A protein surface that mixes greasy side chains with charged ones poses an awkward chemical problem: a binder has to cover the former without stranding the latter away from water. This site, on a PqqD family protein from an Ignavibacteria bacterium, offered such a mixture, spread over helices, loops and a short strand. The binder was a nanobody, edited by a script.

The target sequence: MIKSIFKKLSKQKTRIQNQVNLYDLIPQRNFEYEINKENLVNILVPKFSNKFLVQNLLPRLKAPYIKIKLDEIGSAVWLEIDGQKNVGEIARQLEERFGERIQPIEERLAKFFAQLNSNKFITFKKKE

The starting nanobody: QVQLQESGGGLVQAGGSLRLSCAASGNTSSIIAMGWYRQAPGKEREFVAGISTSGSTGYADSVKGRFTISRDNAKNTVYLQMNSLKPEDTAVYYCAVIAVVRGPGVYLRLYWGQGTQVTVSS

The two are predicted to dock like this:
């Protein structure tokens, strides 16, 4: 949620600036996913998350979720998220795989992870 | 890298409305979110509202339902519409922007505006 990233940054105790090293953050998936026929990730987002009225609509179950399709690079990023690797480790693996195709990797990953986080598709684990 | 220009503060009667604006300039393509904080005398600066570049919003509980954040992407400007103002809303309001910064690593950095005073009289 956008509120949480603002609060995290505003509370940062470093004297340099209100900032956090993105590459030290450890992302964790919030939703299940599937691999489609094109070998790309679909994130499976439940349709019911926000509606108490949905209790009576449950029977039309063939597709109880919205599928969010990721492109090739986004799919590769998603698949590296395991709740253990930090963003820096994920970046290094993706750079090795994609080379020039993923450049400029720092901005692309920062925006992608921020977008995933603001849509609640991931959370960042708390640092110890 | 990012510069912020706030406007719209002032003195208003309880129950009234104000609209704050904050225009961002500089490396605006690195911005991932914009928002507002406030600081009343003797208190810590607190989050008020934020909006991401995708349009997701968040609000402090104390302002939810009364304040609305919005963004003009073409102008890199964020607005805070403040309705039903209370004396407790009196504070300096700071524009806040989160941007990607490159250095020896990759960072998310929070930039602050100068602040604009909002005073709500009873």
């Amino acid at each position: 949620m956008i509120k949480s990233i603002f609060k995290k940054l505003s509370k940062q105790k470093t004297r340099i600036q209100n900032q956090v090293n993105l590459y030290d953050l450890i992302p964790q998936r919030n939703f299940e996913y599937e691999i489609n026929k094109e070998n790309l990730v679909n994130i499976l987002v439940p349709k019911f998350s926000n509606k108490f009225l949905v209790q009576n609509l449950l029977p039309r179950l063939k597709a109880p979720y919205i599928k969010i399709k990721l492109d090739e690079i986004g799919s590769a990023v998603w698949l590296e998220i395991d709740g253990q690797k930090n963003v820096g480790e994920i970046a290094r693996q993706l750079e090795e795989r994609f080379g020039e195709r993923i450049q400029p990797i720092e901005e692309r990953l920062a925006k992608f992870f921020a977008q995933l986080n603001s849509n609640k598709f991931i959370t960042f684990k708390k640092k110890e | 890298q990012v510069q912020l220009q706030e406007s719209g503060g002032g003195l208003v009667q309880a129950g009234g409305s104000l609209r704050l604006s904050c225009a961002a300039s500089g490396n605006t393509s690195s911005i991932i979110a914009m928002g507002w904080y406030r600081q009343a005398p003797g208190k810590e600066r607190e989050f008020v509202a934020g909006i991401s570049t995708s349009g997701s919003t968040g609000y402090a509980d104390s302002v939810k339902g009364r304040f609305t954040i919005s963004r003009d992407n073409a102008k890199n400007t964020v607005y805070l519409q403040m309705n039903s103002l209370k004396p407790e809303d009196t504070a300096v309001y700071y524009c806040a922007v989160i941007a990607v910064v490159r250095g020896p690593g990759v960072y998310l950095r929070l930039y602050w505006g100068q602040g604009t005073q909002v005073t709500v009289s009873s």

All structures and binding outcomes here were computed, and none was measured. Numbering runs sequentially along each chain, with no antibody scheme. Each candidate was built from, and compared with, the best design so far, called the parent.

The first candidate had tryptophan in place of Tyr59 in CDR2 and tyrosine in place of Leu108 in CDR3. The starting nanobody had no reliable pose, so neither old residue had assignable contacts. The pair was predicted to bind far more tightly and became the parent.

Tyr108 nestled among the target's Ile5, Leu9, Val20, Leu22, Leu25, Ala110 and Ala114. It paired backbones with Val20 and hydrogen-bonded to the backbone of both alanines, while Trp59 only grazed the target's Lys3. A greasy ring with a polar tip plausibly suited this pocket, though neither edit was tested alone.

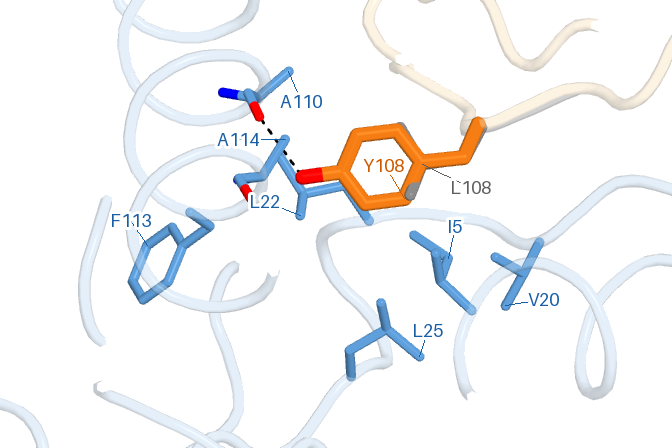
Tyrosine in place of Leu108 near the target's Val20, Leu22 and Ala110, with the old side chain gray, the new one orange and target residues blue. Each close-up shows one of several predicted models, with close polar atoms joined by dashes; the text follows the consensus of the predictions, so the two can differ.

Next came proline in place of Tyr108 and aspartate in place of Leu110, which had lain against the target's Phe6, Leu9, Ser10 and Asn18, pairing backbones with Asn18. My read of the prediction was a large loss in affinity. No dependable pose remained. Proline lacks the amide hydrogen used in strand pairing, and aspartate brings charge to a greasy patch, so either could have been responsible.

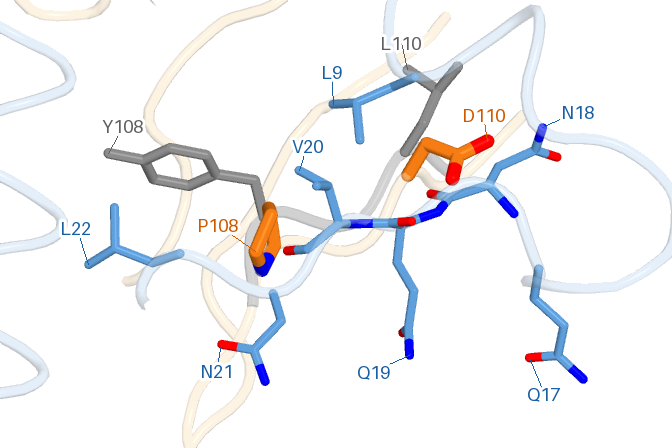
Proline and aspartate in place of Tyr108 and Leu110, laid onto the parent's pose near the target's Leu9, Asn18 and Val20.

Another candidate put valine in place of Ile32, a CDR1 residue touching the target's Ala114, and isoleucine in place of Thr53, which had no lasting contact. These edits seemed inconsequential for predicted binding, and the parent stayed. Val32 still reached that alanine, and Ile53 found no steady partner.

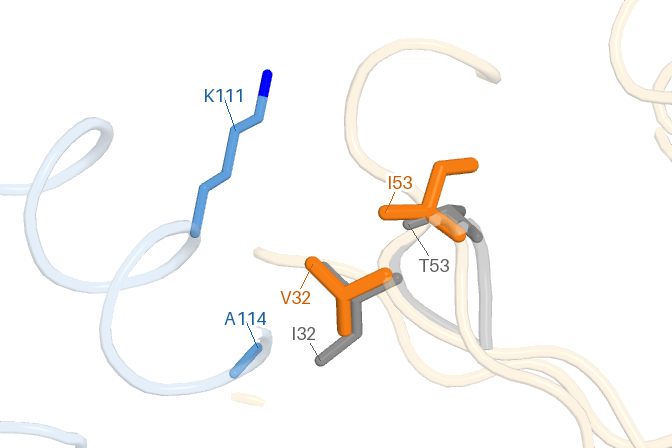
Valine and isoleucine in place of Ile32 and Thr53, with the target's Lys111 and Ala114.

Phenylalanine in place of Tyr107, which had rested along the target's Gln19, Val20 and Asn21, came with leucine in place of the pocket-filling Tyr108. The combination was strongly unfavorable for modelled binding, and left no trustworthy pose. Undoing the earlier tyrosine edit was the likelier cause, although the hydroxyl at 107 vanished too.

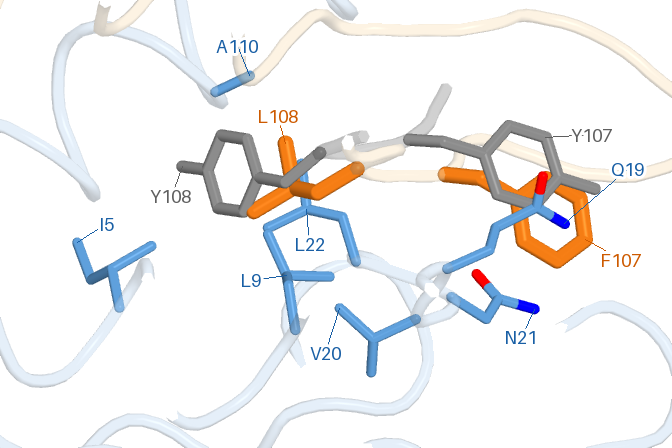
Phenylalanine and leucine in place of Tyr107 and Tyr108, near the target's Gln19, Val20 and Leu22.

Tyrosine in place of Ser56 was paired with leucine in place of Val106. The serine, in CDR2, had hydrogen-bonded to the target's Ser118 backbone and Asn119. The valine had paired backbones with the target's Leu22 and also touched its Tyr23 and Glu106. This candidate was flagged as probably far looser than the parent, with no settled pose. The ring may have crowded position 56, or leucine may have supported an extended backbone less well than beta-branched valine.

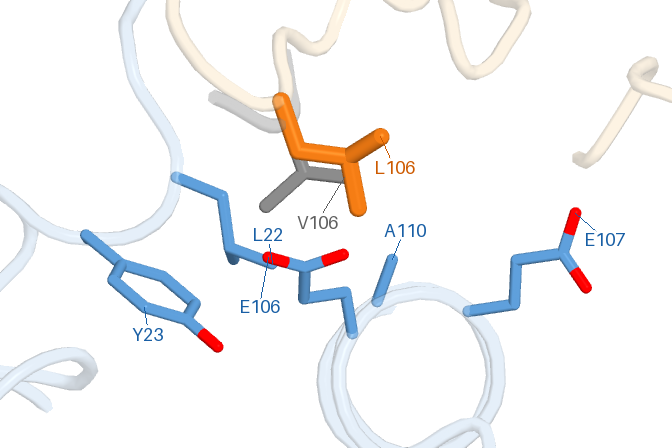
Leucine in place of Val106, near the target's Leu22, Tyr23 and Glu106.

Arginine in place of that hydrogen-bonding Ser56 then accompanied leucine in place of Tyr108, the pocket residue. The computed result read as a steep drop in affinity, without a credible pose. Leucine at 108 again coincided with an unplaceable binder, so little could be learned about arginine.

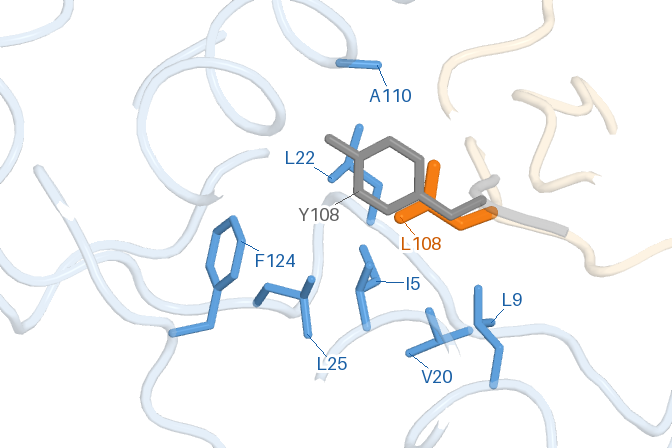
Leucine in place of Tyr108, among the target's Ile5, Val20, Leu22 and Leu25.

The following candidate carried glutamate in place of Ser29, whose CDR1 backbone had hydrogen-bonded to the target's Lys111, and arginine in place of Tyr107, which lay along the target's strand. The edits appeared unfavorable to predicted binding. Glu29 merely brushed the lysine. Arg107 kept contact with the target's Val20 and Asn21 and hydrogen-bonded to its Gln19, but the binder's Arg109 lost its own bond there. The new bond may simply have displaced an old one.

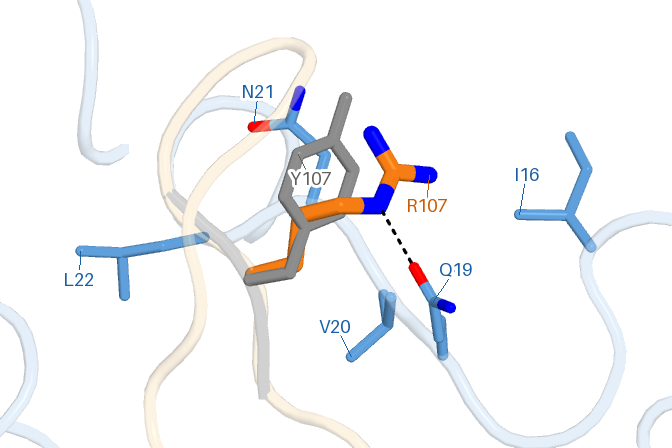
Arginine in place of Tyr107, beside the target's Gln19, Val20 and Asn21.

Threonine in place of Ile32 and valine in place of Tyr107 altered the contacts with the target's Ala114 and its strand, respectively. Together they were highly unfavorable for computed binding, and no clear pose emerged. Added polarity at 32 or reduced coverage of the strand could each have contributed.

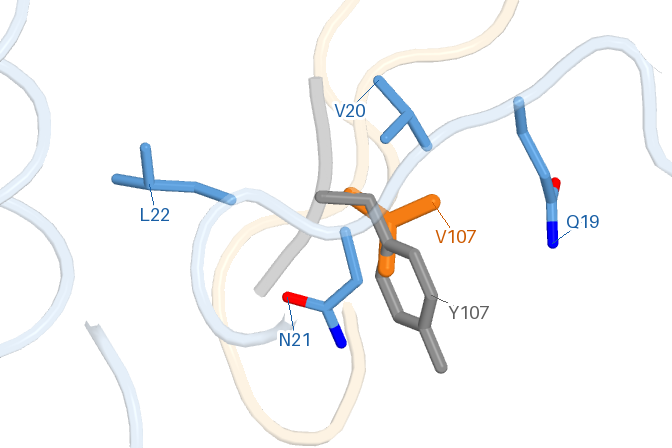
Valine in place of Tyr107, near the target's Gln19, Val20 and Asn21.

Then came aspartate in place of Gly50, a CDR2 residue skimming the target's Ile2 and Phe6, and isoleucine in place of Val106, backbone partner of the target's Leu22. This pair was flagged as probably tighter and became the parent.

Asp50 hydrogen-bonded to the backbone of the target's Met1 and Ile2, while Ile106 kept the pairing and additionally reached the target's Glu107. The pose shifted: the binder's Tyr37 and Ile98 picked up Ile2, while its Ala33 let go of Ile2 and Phe6. A carboxylate suits the exposed amide groups at the start of a helix, and isoleucine adds surface while staying beta-branched, so both edits could have helped.

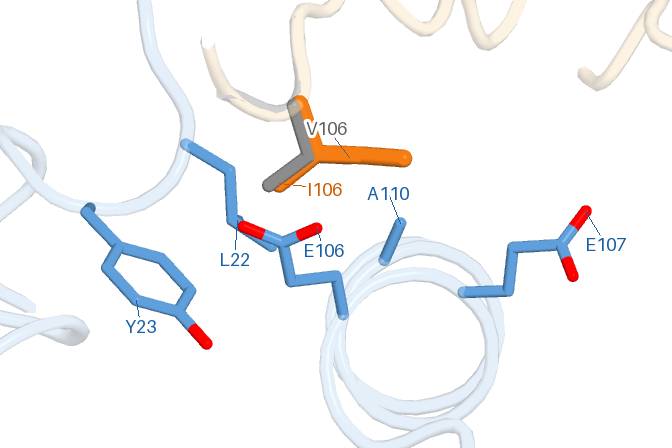
Isoleucine in place of Val106, with the target's Leu22, Tyr23, Glu106 and Glu107.

Glutamate in place of Thr57, which had only glanced off the target's Lys120, was tried with valine in place of Tyr108, whose pocket now included the target's Phe6 and Phe124. I read the prediction as a large loss in affinity. Glu57 made no lasting contact. Val108 kept the backbone pairing but packed only against Phe6 and Leu22, and the binder's Arg102 lost its salt bridge to the target's Glu106. Backbone pairing apparently could not compensate for an underfilled pocket.

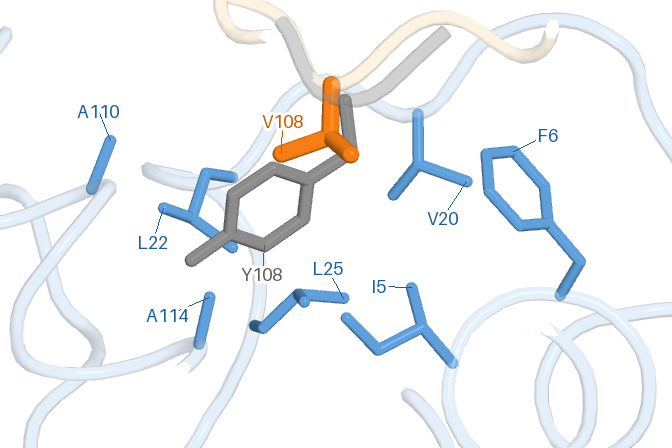
Valine in place of Tyr108, among the target's Phe6, Val20, Leu22 and Ala110.

Valine in place of Ile32, by now touching the target's Met1 and Ala114, returned alongside alanine in place of Ser56, which touched the target's Ser118 and hydrogen-bonded to Asn119. These edits seemed favorable to predicted binding and were carried forward. Val32 kept the same neighbors, Ala56 rested against both of its own without the hydrogen bond, and the binder's Tyr108 gained the target's Met1. Smaller side chains may have allowed closer seating, but the contacts did not clearly explain the gain.

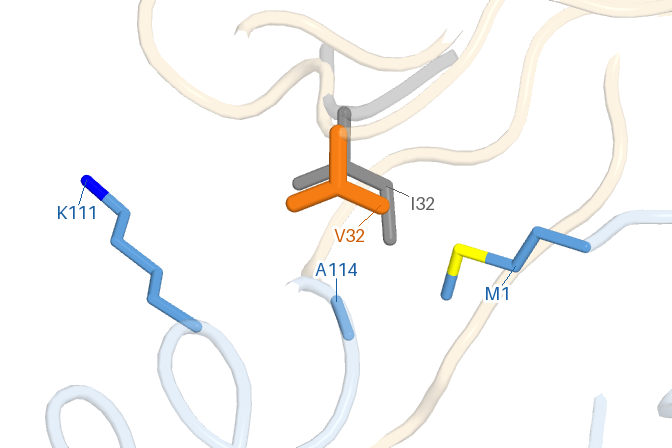
Valine in place of Ile32, near the target's Met1, Lys111 and Ala114.

Methionine in place of the pocket's Tyr108 came with isoleucine in place of Tyr111, which had leaned on the target's Gln17. This was very unfavorable for modelled binding. The pose moved, Ile111 had no steady contact, and Met108 kept only the target's Leu22 and the pairing with Val20. A flexible hydrophobic chain seemed a poor substitute for a ring and hydroxyl.

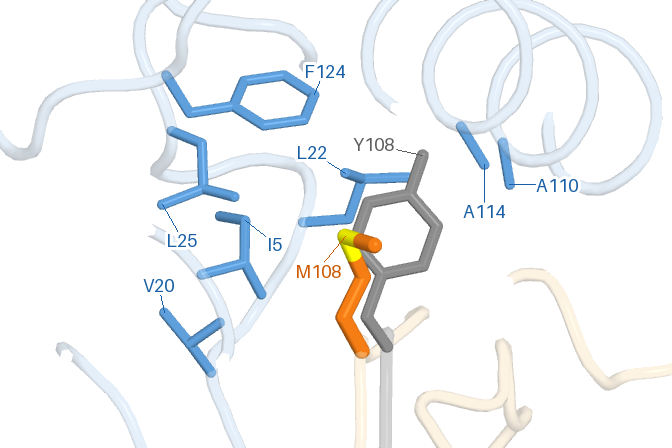
Methionine in place of Tyr108, among the target's Val20, Leu22, Ala110 and Ala114.

Glutamate in place of Gly35, a CDR1 residue just touching the target's Ile2, was combined with arginine in place of Ile106, which lay against the target's Leu22, Tyr23, Glu106 and Glu107. The candidate was flagged as probably much looser and had no reliable pose. The nearby glutamates might have welcomed arginine, but lost branching, or a charge pressed against Ile2, may have outweighed that.

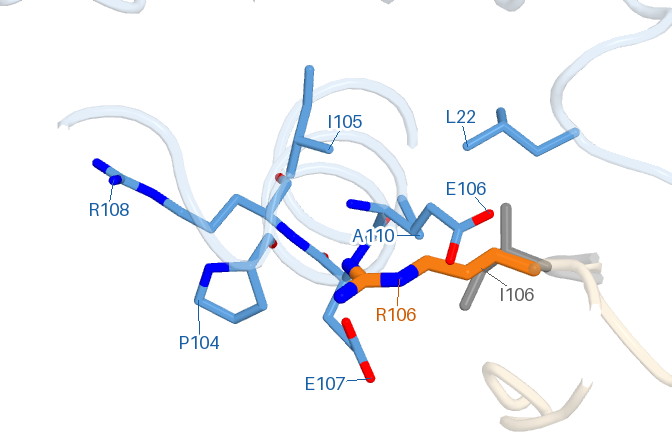
Arginine in place of Ile106, laid onto the parent's pose near the target's Leu22, Glu106 and Glu107.

Next were arginine in place of Gly58, at the fringe of the target's Lys120, and phenylalanine in place of Ile98, a CDR3 residue packed against the target's Met1, Ile2 and Phe6. The prediction read as a major loss in affinity. In a shifted pose, Arg58 touched Lys120 and sat near the target's similarly charged Lys3, while Phe98 retained only Phe6. Repulsion and a poorly fitting ring were both plausible causes.

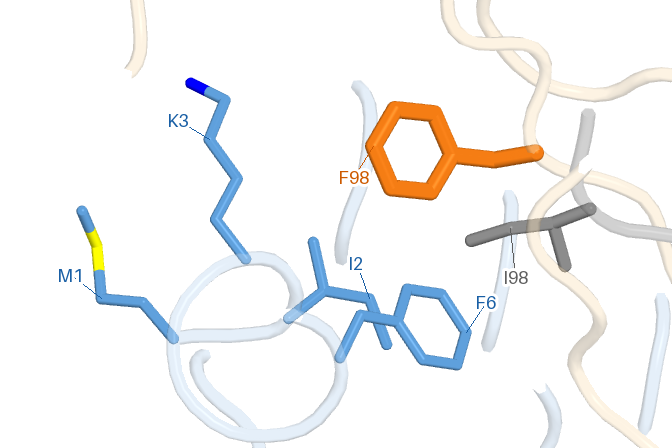
Phenylalanine in place of Ile98, near the target's Met1, Ile2 and Phe6.

Arginine in place of Gly105, in faint contact with the target's Glu106, joined tyrosine in place of Leu110, which covered the target's Ile2, Phe6, Leu9 and Asn18. These edits appeared strongly unfavorable to predicted binding. Arg105 lay on the target's Asn21 and formed no salt bridge. Tyr110 still paired with Asn18 and hydrogen-bonded to the Phe6 backbone, but both it and the binder's Tyr37 were out of contact with Ile2 and Leu9. The polar gain probably did not repay the lost packing.

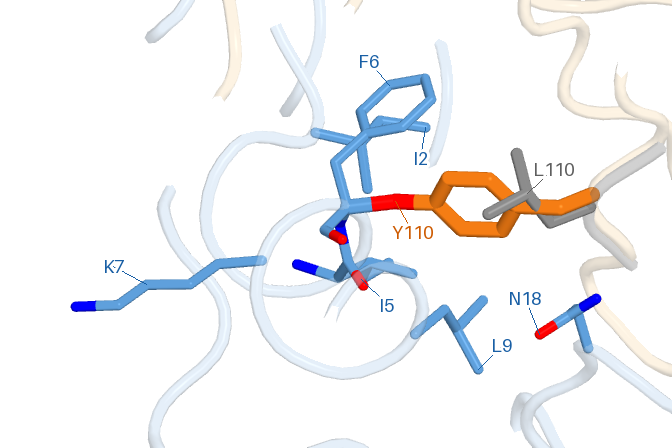
Tyrosine in place of Leu110, near the target's Ile2, Phe6, Leu9 and Asn18.

Glutamate in place of Gly35 and tryptophan in place of Gly105 changed residues that had scarcely met the target's Ile2 and Glu106, respectively. The pair was deeply unfavorable for computed binding, and no convincing pose survived. These glycines may have supplied clearance or backbone freedom despite touching so little.

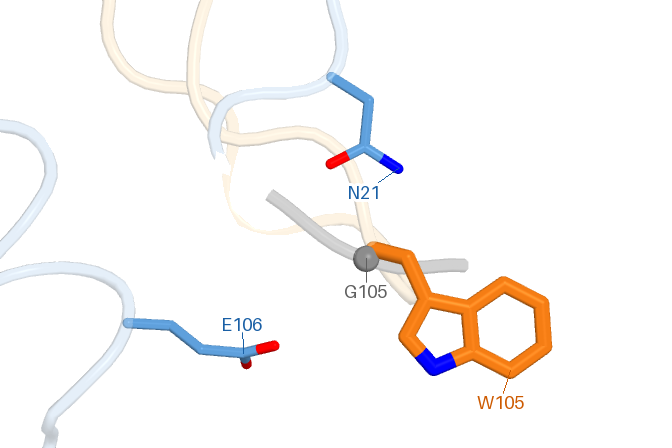
Tryptophan in place of Gly105, laid onto the parent's pose near the target's Asn21 and Glu106.

The best design therefore carried Val32, Asp50, Ala56, Trp59, Ile106 and Tyr108. It had a confidently modelled interface and was predicted to bind far better than the start.

Its sequence: QVQLQESGGGLVQAGGSLRLSCAASGNTSSIVAMGWYRQAPGKEREFVADISTSGATGWADSVKGRFTISRDNAKNTVYLQMNSLKPEDTAVYYCAVIAVVRGPGIYYRLYWGQGTQVTVSS

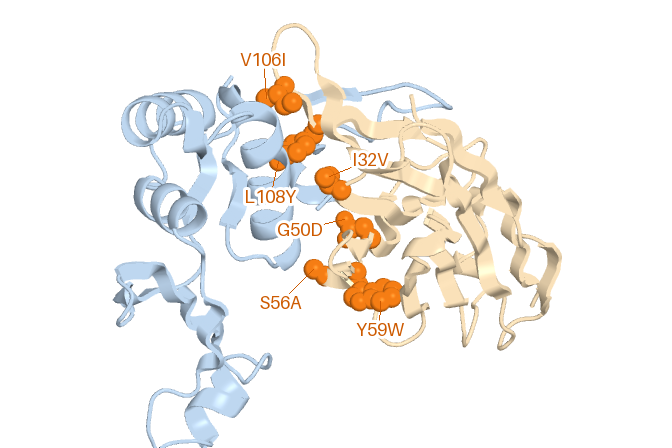
The final complex, with the target pale blue, the binder pale orange and side chains that differ from the start as orange spheres.

For this target, the predictions favored a CDR3 running along the exposed strand, with binder positions 106, 108 and 110 pairing backbones with the target's Leu22, Val20 and Asn18. Tyrosine at 108 was the clearest preference, filling a greasy pocket while hydrogen-bonding to a helix backbone. Around it, the better designs had a beta-branched hydrophobe at 106, tyrosine at 107, and aliphatic Ile98 and Leu110 against the target's N-terminal residues. Asp50 met the backbone there, Arg102 bridged to the target's Glu106, and compact side chains sufficed at 32 and 56.

Because edits came in pairs, the cautions were inferences too. The predictions argued against giving up Tyr108, putting rings at 98 or 110, bringing charge onto the greasy patches, adding positive charge near the target's Lys3, and enlarging the binder's glycines at 35 and 105.